# Substitutions in a nanobody against a dioxygenase ferredoxin

The target is the ferredoxin subunit of a bifunctional 3-phenylpropionate/cinnamic acid dioxygenase from Chloroflexota.

Target sequence: MYQKIGHLNDFKNNQIVTYFYDDREILTVKIQDEIFAVDNICSHAEEQLCEGAVIENEIECPRHGARFNLKTGEATEGPALLPIDTFNIKMSDNGDILIES

The binder is a 124-residue nanobody, starting as: DVQLVESGGGLVQPGGSLRLSCAYSGSVSSIRYMDWYRQAPGKERELVAGIARLRKTGADSTNYADSVKGRFTISRDSAKNTVYLQMNSLKPEDTAVYYCNARGYLNGKLEKYWGQGTQVTVSS

Folding the sequences together gives this model.
């Protein structure tokens, strides 16, 4: 089941947008014509990943430089050991952003 | 709102084995990450091993600090609400208080919960 959480217009000035879904903050990142959705909280510390940097297909935590793959959620560079959750996203023809529950 | 109780620590000779348990209770459905940390005298608390339930598959993902890879194994028995740390080939450098940590979402934030710790002493 898919639920609307936002719209492509939310990204017109920002590569990174956060949404609230299922009692957590969801980091969404637009790279070219794809949108990736992961937990906004670093698995190593309580840092918000939206404050970090997008490097290719990874998000880098701002405090200690942990990196996570945006497609798989895997920690790719320490100090984080554990993955972050990922979420399936699709876009409707009218630009709605939908998240799979 | 999550409670953690560690057990299984003790005195063991170098090369020996111990199995630590962390029983968790309370708001257990909110738990996303469970980890073992350790703190040796005069040192900072360090992450030893972690386990996370992957949202999409329901499988567990595990990882370890380099200093314990190949010797320690973290596992979960969800039916018993318990996480284990099997410690093999123990060295004097593994002597520490071992702490169980759980992290779960509350109001969009990842909250941390700690046990009181269990002492592991590796000495001849």
């Amino acid at each position: 089941m898919y639920q609307k959480i936002g719209h492509l217009n939310d990204f017109k000035n920002n590569q990174i947008v956060t949404y609230f879904y299922d009692d957590r903050e969801i980091l969404t990142v637009k790279i070219q014509d794809e949108i990736f959705a992961v937990d906004n909280i670093c698995s190593h510390a309580e840092e918000q990943l939206c404050e970090g940097a997008v490097i290719e297909n990874e998000i880098e935590c701002p405090r200690h430089g942990a990196r996570f793959n945006l497609k798989t959620g895997e920690a790719t560079e320490g100090p984080a050991l554990l993955p972050i959750d990922t979420f399936n996203i699709k876009m409707s023809d009218n630009g709605d952003i939908l998240i799979e529950s | 709102d999550v409670q953690l109780v560690e057990s299984g620590g003790g005195l063991v000779q170098p090369g020996g084995s111990l199995r630590l348990s962390c029983a968790y209770s309370g708001s257990v459905s909110s738990i996303r990450y469970m980890d073992w940390y350790r703190q040796a005298p005069g040192k900072e608390r360090e992450l030893v091993a972690g386990i996370a339930r992957l949202r999409k598959t329901g499988a567990d993902s595990t990882n370890y600090a380099d200093s314990v890879k190949g010797r320690f194994t973290i596992s979960r028995d969800s039916a018993k609400n318990t996480v284990y740390l099997q410690m093999n080939s123990l060295k004097p450098e593994d002597t520490a208080v071992y702490y169980c940590n759980a992290r779960g979402y509350l109001n969009g934030k990842l909250e941390k919960y700690w046990g009181q710790g269990t002492q592991v002493t590796v000495s001849s």

The site spans strands and loops around target residues 20–25, 39–46 and 81–88, mixing acidic and hydrophobic side chains. Numbering runs sequentially along each chain, not by an antibody scheme. All structures and outcomes come from comparing computed models, not from measurements. Each variant alters the current lead, the best binder so far.

## L110V

Binder L110, in CDR3, packs against target I41. What's the predicted verdict on L110V?

Result: Unfavorable, with weaker binding expected and no reliable pose. Valine may be too short to cover I41.

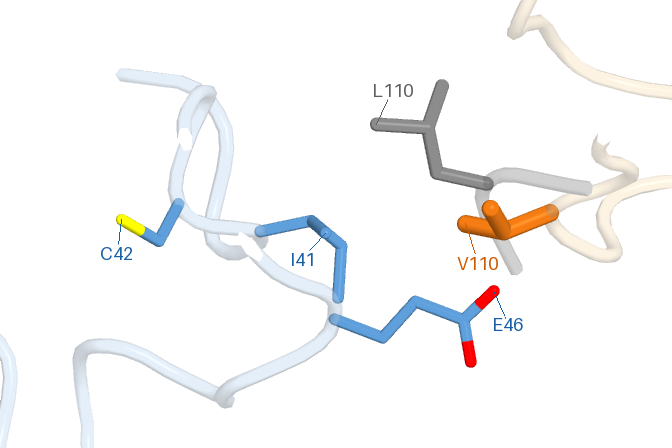
L110V overlaid on the earlier pose near target I41, C42 and E46, with the old side chain gray, the new orange and the target blue. Dashes in these pictures mark polar contacts in a single prediction; a bond that most other predictions lack is treated as absent in the text.

## Y33L, G50F and K56S

In CDR1, Y33 rests on target S43 and L82 and hydrogen-bonds to P83's backbone. In CDR2, G50 grazes target L82, while K56 hydrogen-bonds to target T86 and N88 and lies against T86 and F87. How is modelled binding affected by Y33L, G50F and K56S?

Result: Very negatively. The binder cannot be placed reliably. Lost hydrogen bonds may contribute, but no single substitution can be blamed.

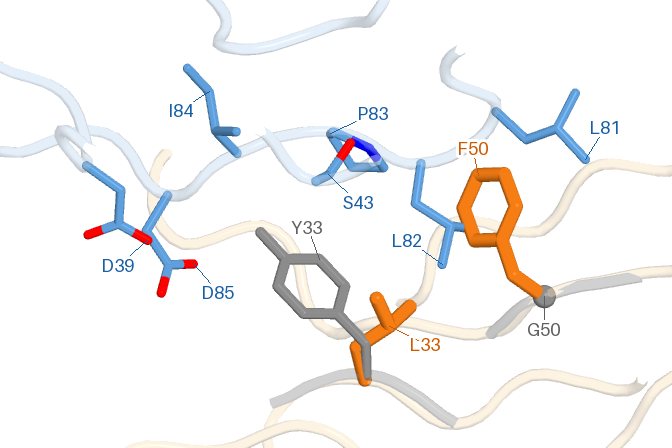
Y33L and G50F overlaid on the earlier pose near target S43, L82 and P83.

## Y33D, R55K and L110Y

CDR2's R55 lies against target D85 and F87, with backbone-mediated hydrogen bonds to D85 and T86. Binder Y33 and L110 cover target L82 and I41. True or false: Y33D, R55K and L110Y strengthen predicted binding.

Result: False; predicted binding gets far weaker, without a dependable pose. One possible cause is placing aspartate near an already acidic surface.

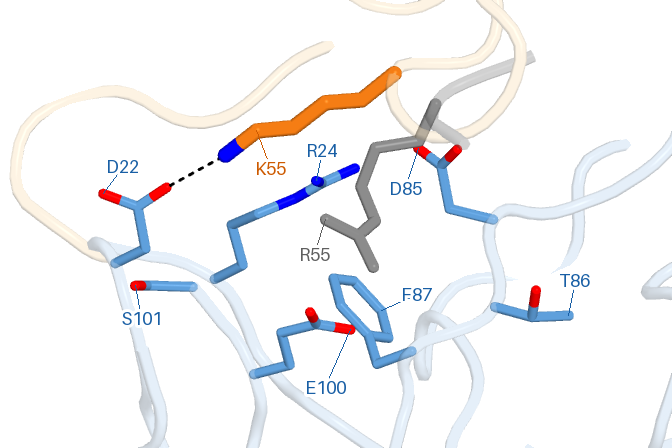
R55K beside target D22, D85 and F87.

## R55Y and G108Y

Binder R55 sits on target D85 and F87, and CDR3's G108 shares a backbone hydrogen bond with target D23. Does the R55Y, G108Y variant gain or lose predicted affinity?

Result: It gains greatly in the prediction and becomes the current lead. Y55 keeps the D85 and F87 contacts, hydrogen-bonds to target D22 and leans on R24. Y108 keeps its backbone bond and covers target F20, D23 and R24. Binder Y105 now meets target D23, while binder L54 eases off P83. Both rings plausibly bury more surface, though their shares are unresolved.

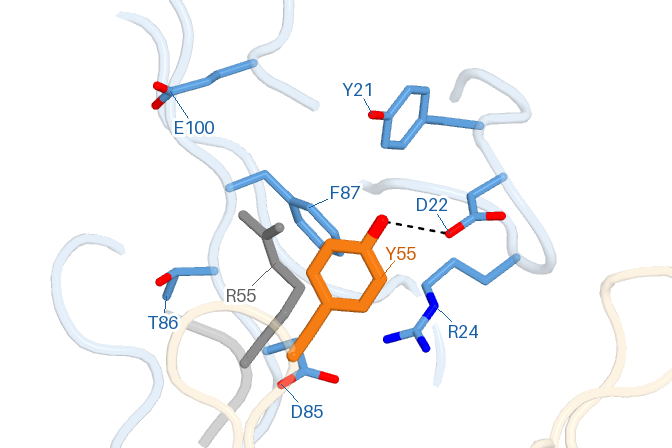
R55Y beside target D22, R24, D85 and F87.

## L54Y and K56E

CDR2's L54 only brushes target P83 and D85, while K56 bonds to target T86 and N88. What's the likely effect of L54Y with K56E?

Result: A predicted loss in binding. Y54 meets target P83 and hydrogen-bonds to E74, but E56 gives up lysine's contacts and approaches target E100. Lost bonds and charge repulsion probably outweigh the gains.

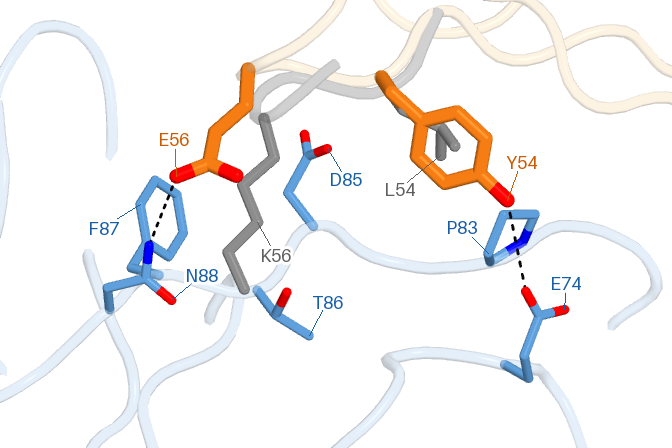
L54Y and K56E beside target E74, P83, T86 and N88.

## Y55R and K56R

Binder Y55 hydrogen-bonds to target D22, and binder K56 to target T86 and N88. If the Y55R, K56R variant were built, would it beat the current lead?

Result: Probably not; it is predicted to fall far short. No trustworthy pose emerges to show which arginine is responsible.

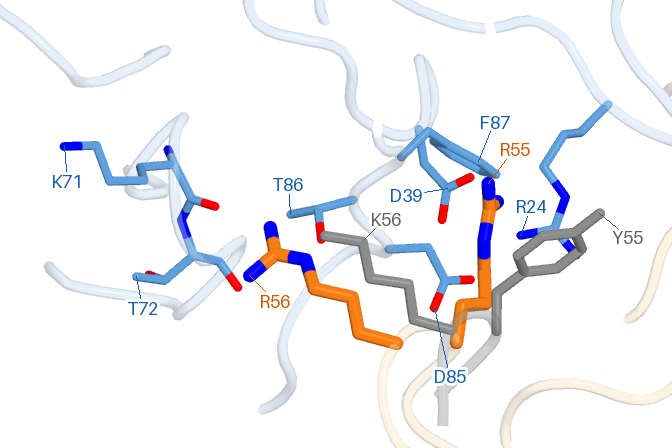
Y55R and K56R overlaid on the earlier pose near target R24, D85 and T86.

## Y55M

Besides bonding to target D22, binder Y55 presses against target R24, D85 and F87. What's the computed verdict on Y55M?

Result: Unfavorable, with much weaker binding predicted. M55 retains D85 and F87 but loses D22 and R24. Binder R32 and Y105 also lose packing against target D85 and D23, respectively. A flexible, nonpolar chain seems insufficient here.

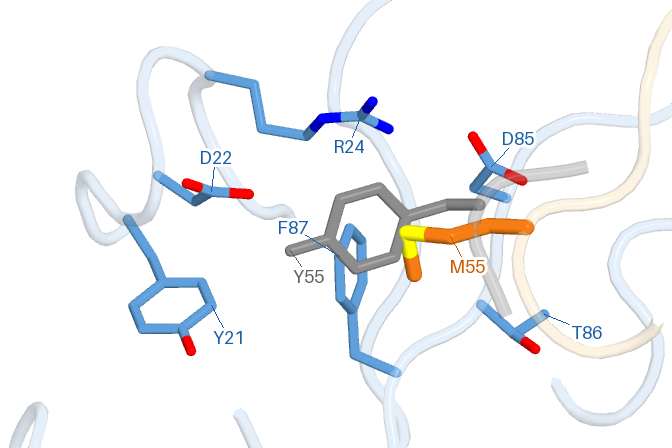
Y55M beside target D22, R24, D85 and F87.

## K56Y, Y105Q and L110R

Binder K56 holds target T86 and N88; in CDR3, Y105 lies on target D23 and R24, and L110 on target I41. How is predicted binding affected by K56Y, Y105Q and L110R?

Result: Very negatively, and the pose is uncertain. Disturbing three contact points together may remove too much support.

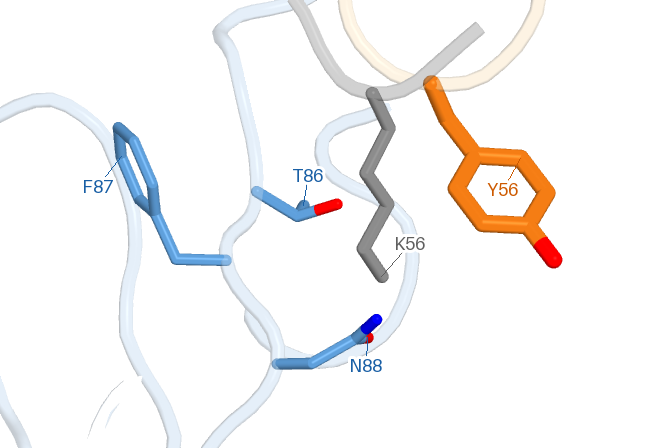
K56Y beside target T86, F87 and N88.

## Y55F

Binder Y55 offers its hydroxyl to target D22, and phenylalanine is the same ring without that group. True or false: Y55F strengthens modelled binding.

Result: False; modelled binding gets weaker. F55 keeps target D85 and F87 but loses D22 and R24, and binder Y105 leaves target D23. The loss is milder than with methionine, suggesting that ring and hydroxyl both help.

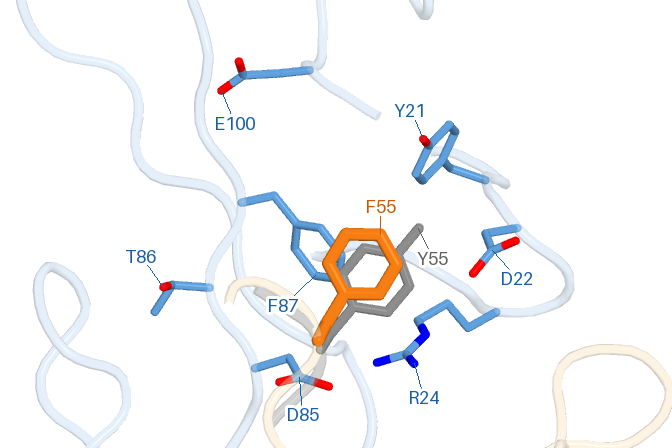
Y55F beside target D22, R24, D85 and F87.

## K56S and Y108R

Binder K56 bonds to target T86 and N88, while binder Y108 covers target F20, D23 and R24. Does the K56S, Y108R variant gain or lose computed affinity?

Result: It loses much of its computed affinity, leaving no convincing pose. Serine may be too short, and arginine may be repelled by target R24.

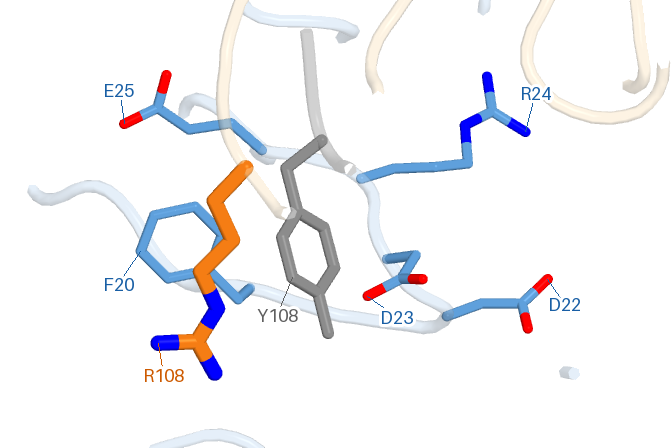
Y108R beside target F20, D23 and R24.

## Y33F

Binder Y33 rests on target S43 and L82 and hydrogen-bonds to P83's backbone. What's the likely effect of Y33F?

Result: A large predicted loss in binding. F33 preserves the packing but lacks the hydrogen bond, which points to the hydroxyl as an important anchor.

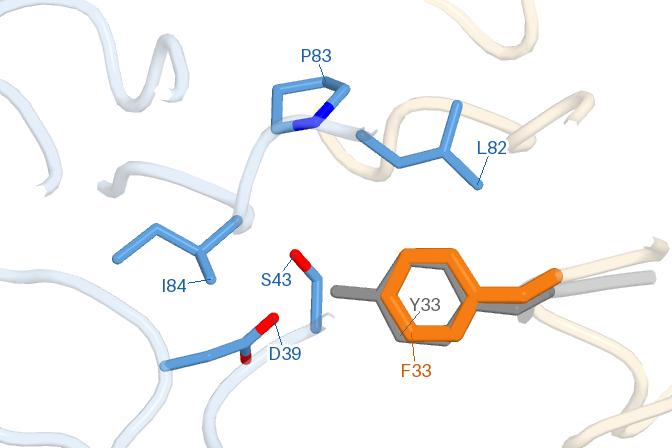
Y33F beside target S43, L82 and P83.

## Y33V, Y105R and Y108R

Binder Y33 bonds to target P83, while binder Y105 and Y108 both touch target D23 and R24. If built, would the Y33V, Y105R, Y108R variant beat the current lead?

Result: Probably not; predicted binding falls far short, with no settled pose. Removing the anchoring hydroxyl and adding positive charges near target R24 could both hurt.

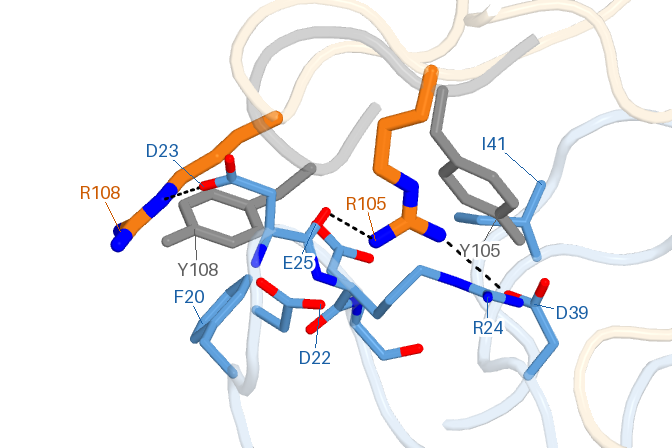
Y105R and Y108R beside target F20, D23, R24 and D39.

## K56V and Y108L

Binder K56 reaches target T86, F87 and N88, and binder Y108 spans target F20, D23 and R24. What's the predicted verdict on K56V with Y108L?

Result: Unfavorable, with far weaker binding expected and no reliable placement. Aliphatic side chains presumably cannot replace lysine's hydrogen bonds, tyrosine's broad face, or both.

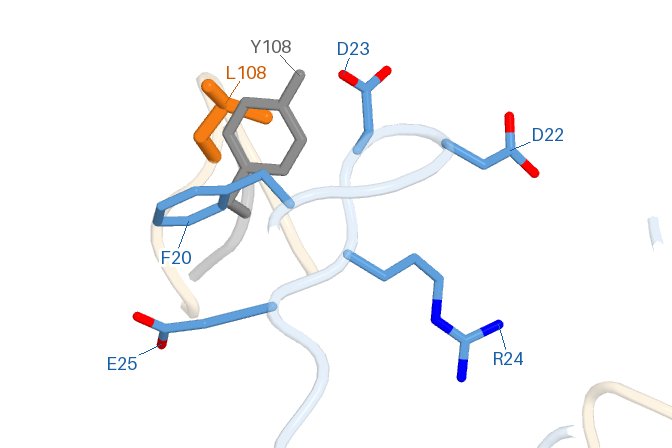
Y108L beside target F20, D23 and R24.

## Y55V and K56S

Binder Y55 and K56 both touch target F87, and their hydrogen-bond partners include target D22, T86 and N88. How is computed binding affected by Y55V and K56S?

Result: Very negatively. Both new residues bond to target D85 through their backbones, and V55 rests against it, but their other contacts vanish. Binder L54 regains target P83, while binder Y108 loses its backbone bond to target D23. The short side chains apparently lack reach.

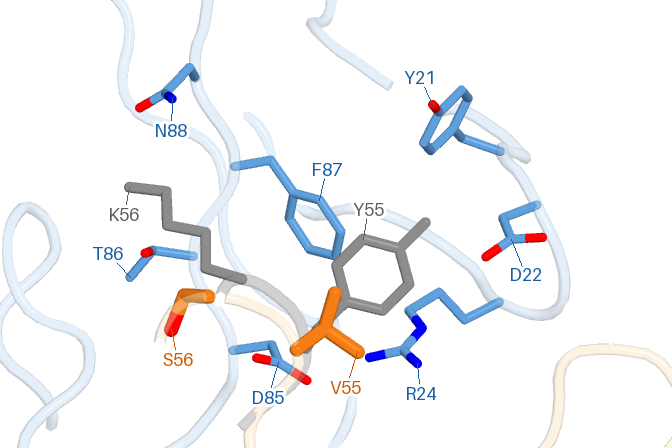
Y55V and K56S beside target D22, D85, F87 and N88.

## R32K

CDR1's R32 lies against target D85 and forms a salt bridge with it, close to the positive target R24. True or false: R32K strengthens predicted binding.

Result: True, predicted binding improves, making this the current lead. K32 keeps the salt bridge and remains near R24. Its packing on D85 lapses, as does binder Y105's on target D23, so the contacts do not explain the gain.

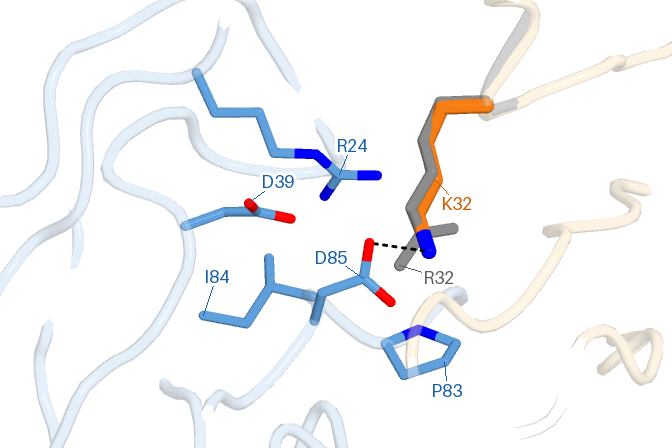
R32K beside target R24 and D85.

## K32R, G50R and L110F

Binder K32 pairs with target D85, G50 skims target L82, and L110 covers target I41. Does the K32R, G50R, L110F variant gain or lose modelled affinity?

Result: Modelled affinity drops sharply, and no dependable pose remains. K32R undoes a favorable substitution, and the larger residues at 50 and 110 may crowd the interface.

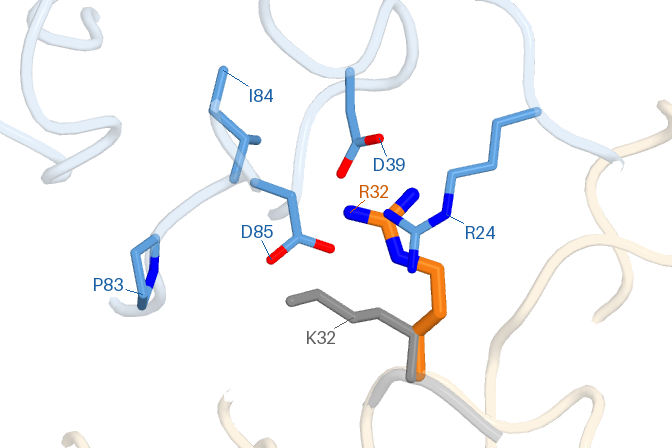
K32R overlaid on the earlier pose near target R24 and D85.

## Y108M, L110T and K112T

In CDR3, Y108 covers target F20, D23 and R24, L110 meets target I41, and K112 forms a salt bridge with target E46. What's the likely effect of Y108M, L110T and K112T?

Result: A large predicted loss in binding. M108 retains only F20, T110 still meets I41, and T112 scarcely reaches E46. New contacts from binder Y33 and R103 to target residues 41–43 apparently cannot offset the lost packing, backbone bond and salt bridge.

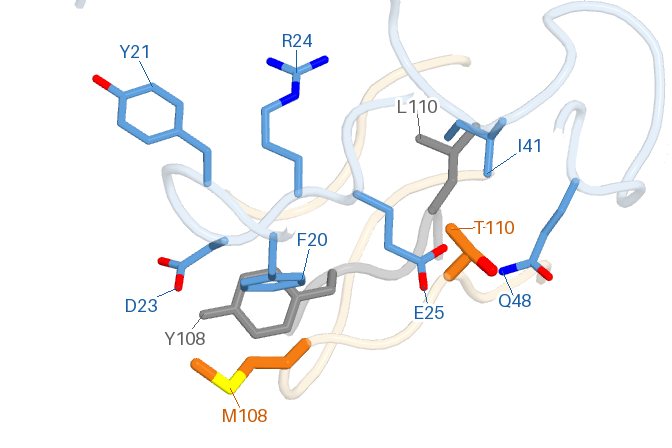
Y108M and L110T beside target F20, D23, R24 and I41.

## L54I, Y55R and L106R

Binder L54 brushes target P83 and D85, Y55 bonds to target D22, and CDR3's L106 has no steady partner. If built, would the L54I, Y55R, L106R variant beat the current lead?

Result: Most likely, yes; predicted binding improves, and it becomes the current lead. I54 and binder A52 settle on target P83, binder Y105 meets target D39, and R106 grazes target D23. R55 keeps target D85 and F87 and forms a salt bridge with D22, despite nearby R24. That bridge, absent at the start, may replace tyrosine's hydrogen bond. Y55R fares badly alongside K56R, so context seems to matter, and no substitution earns sole credit.

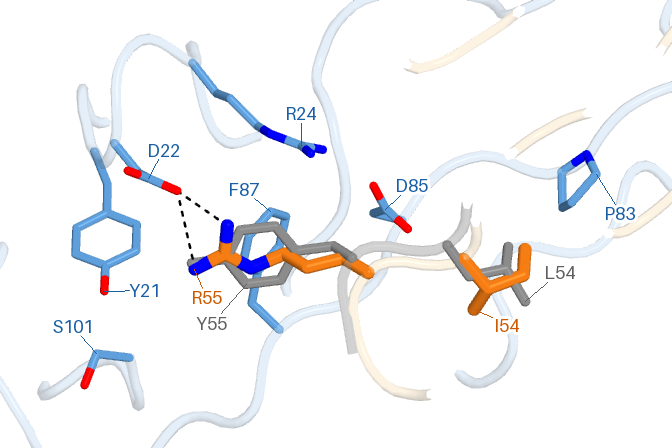
Y55R and L54I beside target D22, R24, P83 and D85.

## K109N

CDR3's K109 makes only glancing contact with target D23. What's the predicted verdict on K109N?

Result: Indifferent, with no real change expected, so the current lead stays. N109 merely brushes target D23 and I41, suggesting a peripheral position.

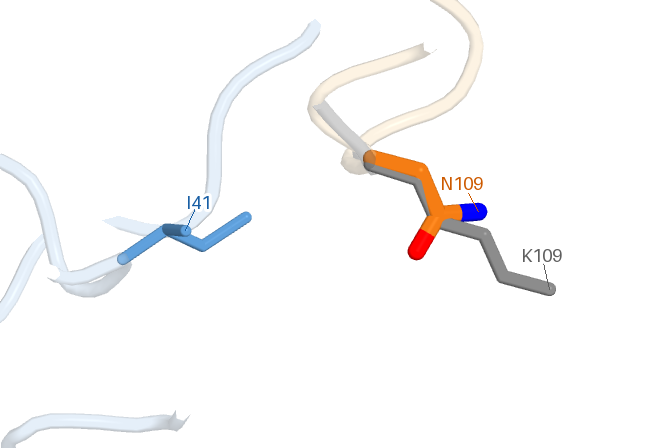
K109N beside target I41.

## What this target wants from a binder

The best design is the L54I, Y55R, L106R variant, predicted to bind far better than the start, with a confidently modelled interface. Its net substitutions are R32K, L54I, L106R and G108Y, since position 55 returns to arginine.

Final sequence: DVQLVESGGGLVQPGGSLRLSCAYSGSVSSIKYMDWYRQAPGKERELVAGIARIRKTGADSTNYADSVKGRFTISRDSAKNTVYLQMNSLKPEDTAVYYCNARGYRNYKLEKYWGQGTQVTVSS

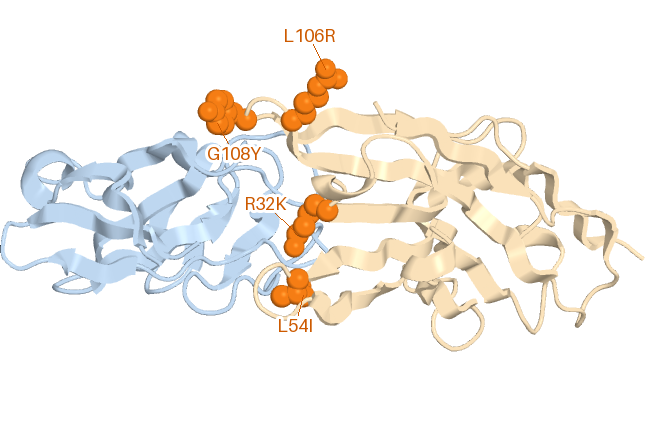
The final complex, with the target pale blue, the binder pale orange and side chains that differ from the start as orange spheres.

The predictions favor side chains that combine packing with a polar bond. In CDR1, that means tyrosine at 33, bonding to target P83's backbone, and lysine at 32, pairing with target D85. In CDR2, position 55 does best when it covers target D85 and F87 and also reaches D22, as tyrosine or, in a suitable setting, arginine. Lysine at 56 and tyrosine at 108 appear valuable, though neither is varied alone, and leucine at 110 is preferred to valine against target I41. I54 and R106 are supported only as part of a combination.

The models also retain framework L47, S61 and N63 against target L81 and P83, and CDR3's R103 and Y105 against target S43, R24 and D39. They disfavor removing the hydroxyl at 33, placing nonpolar residues at 55, and combinations that replace K56 or the CDR3 tyrosines at 105 and 108.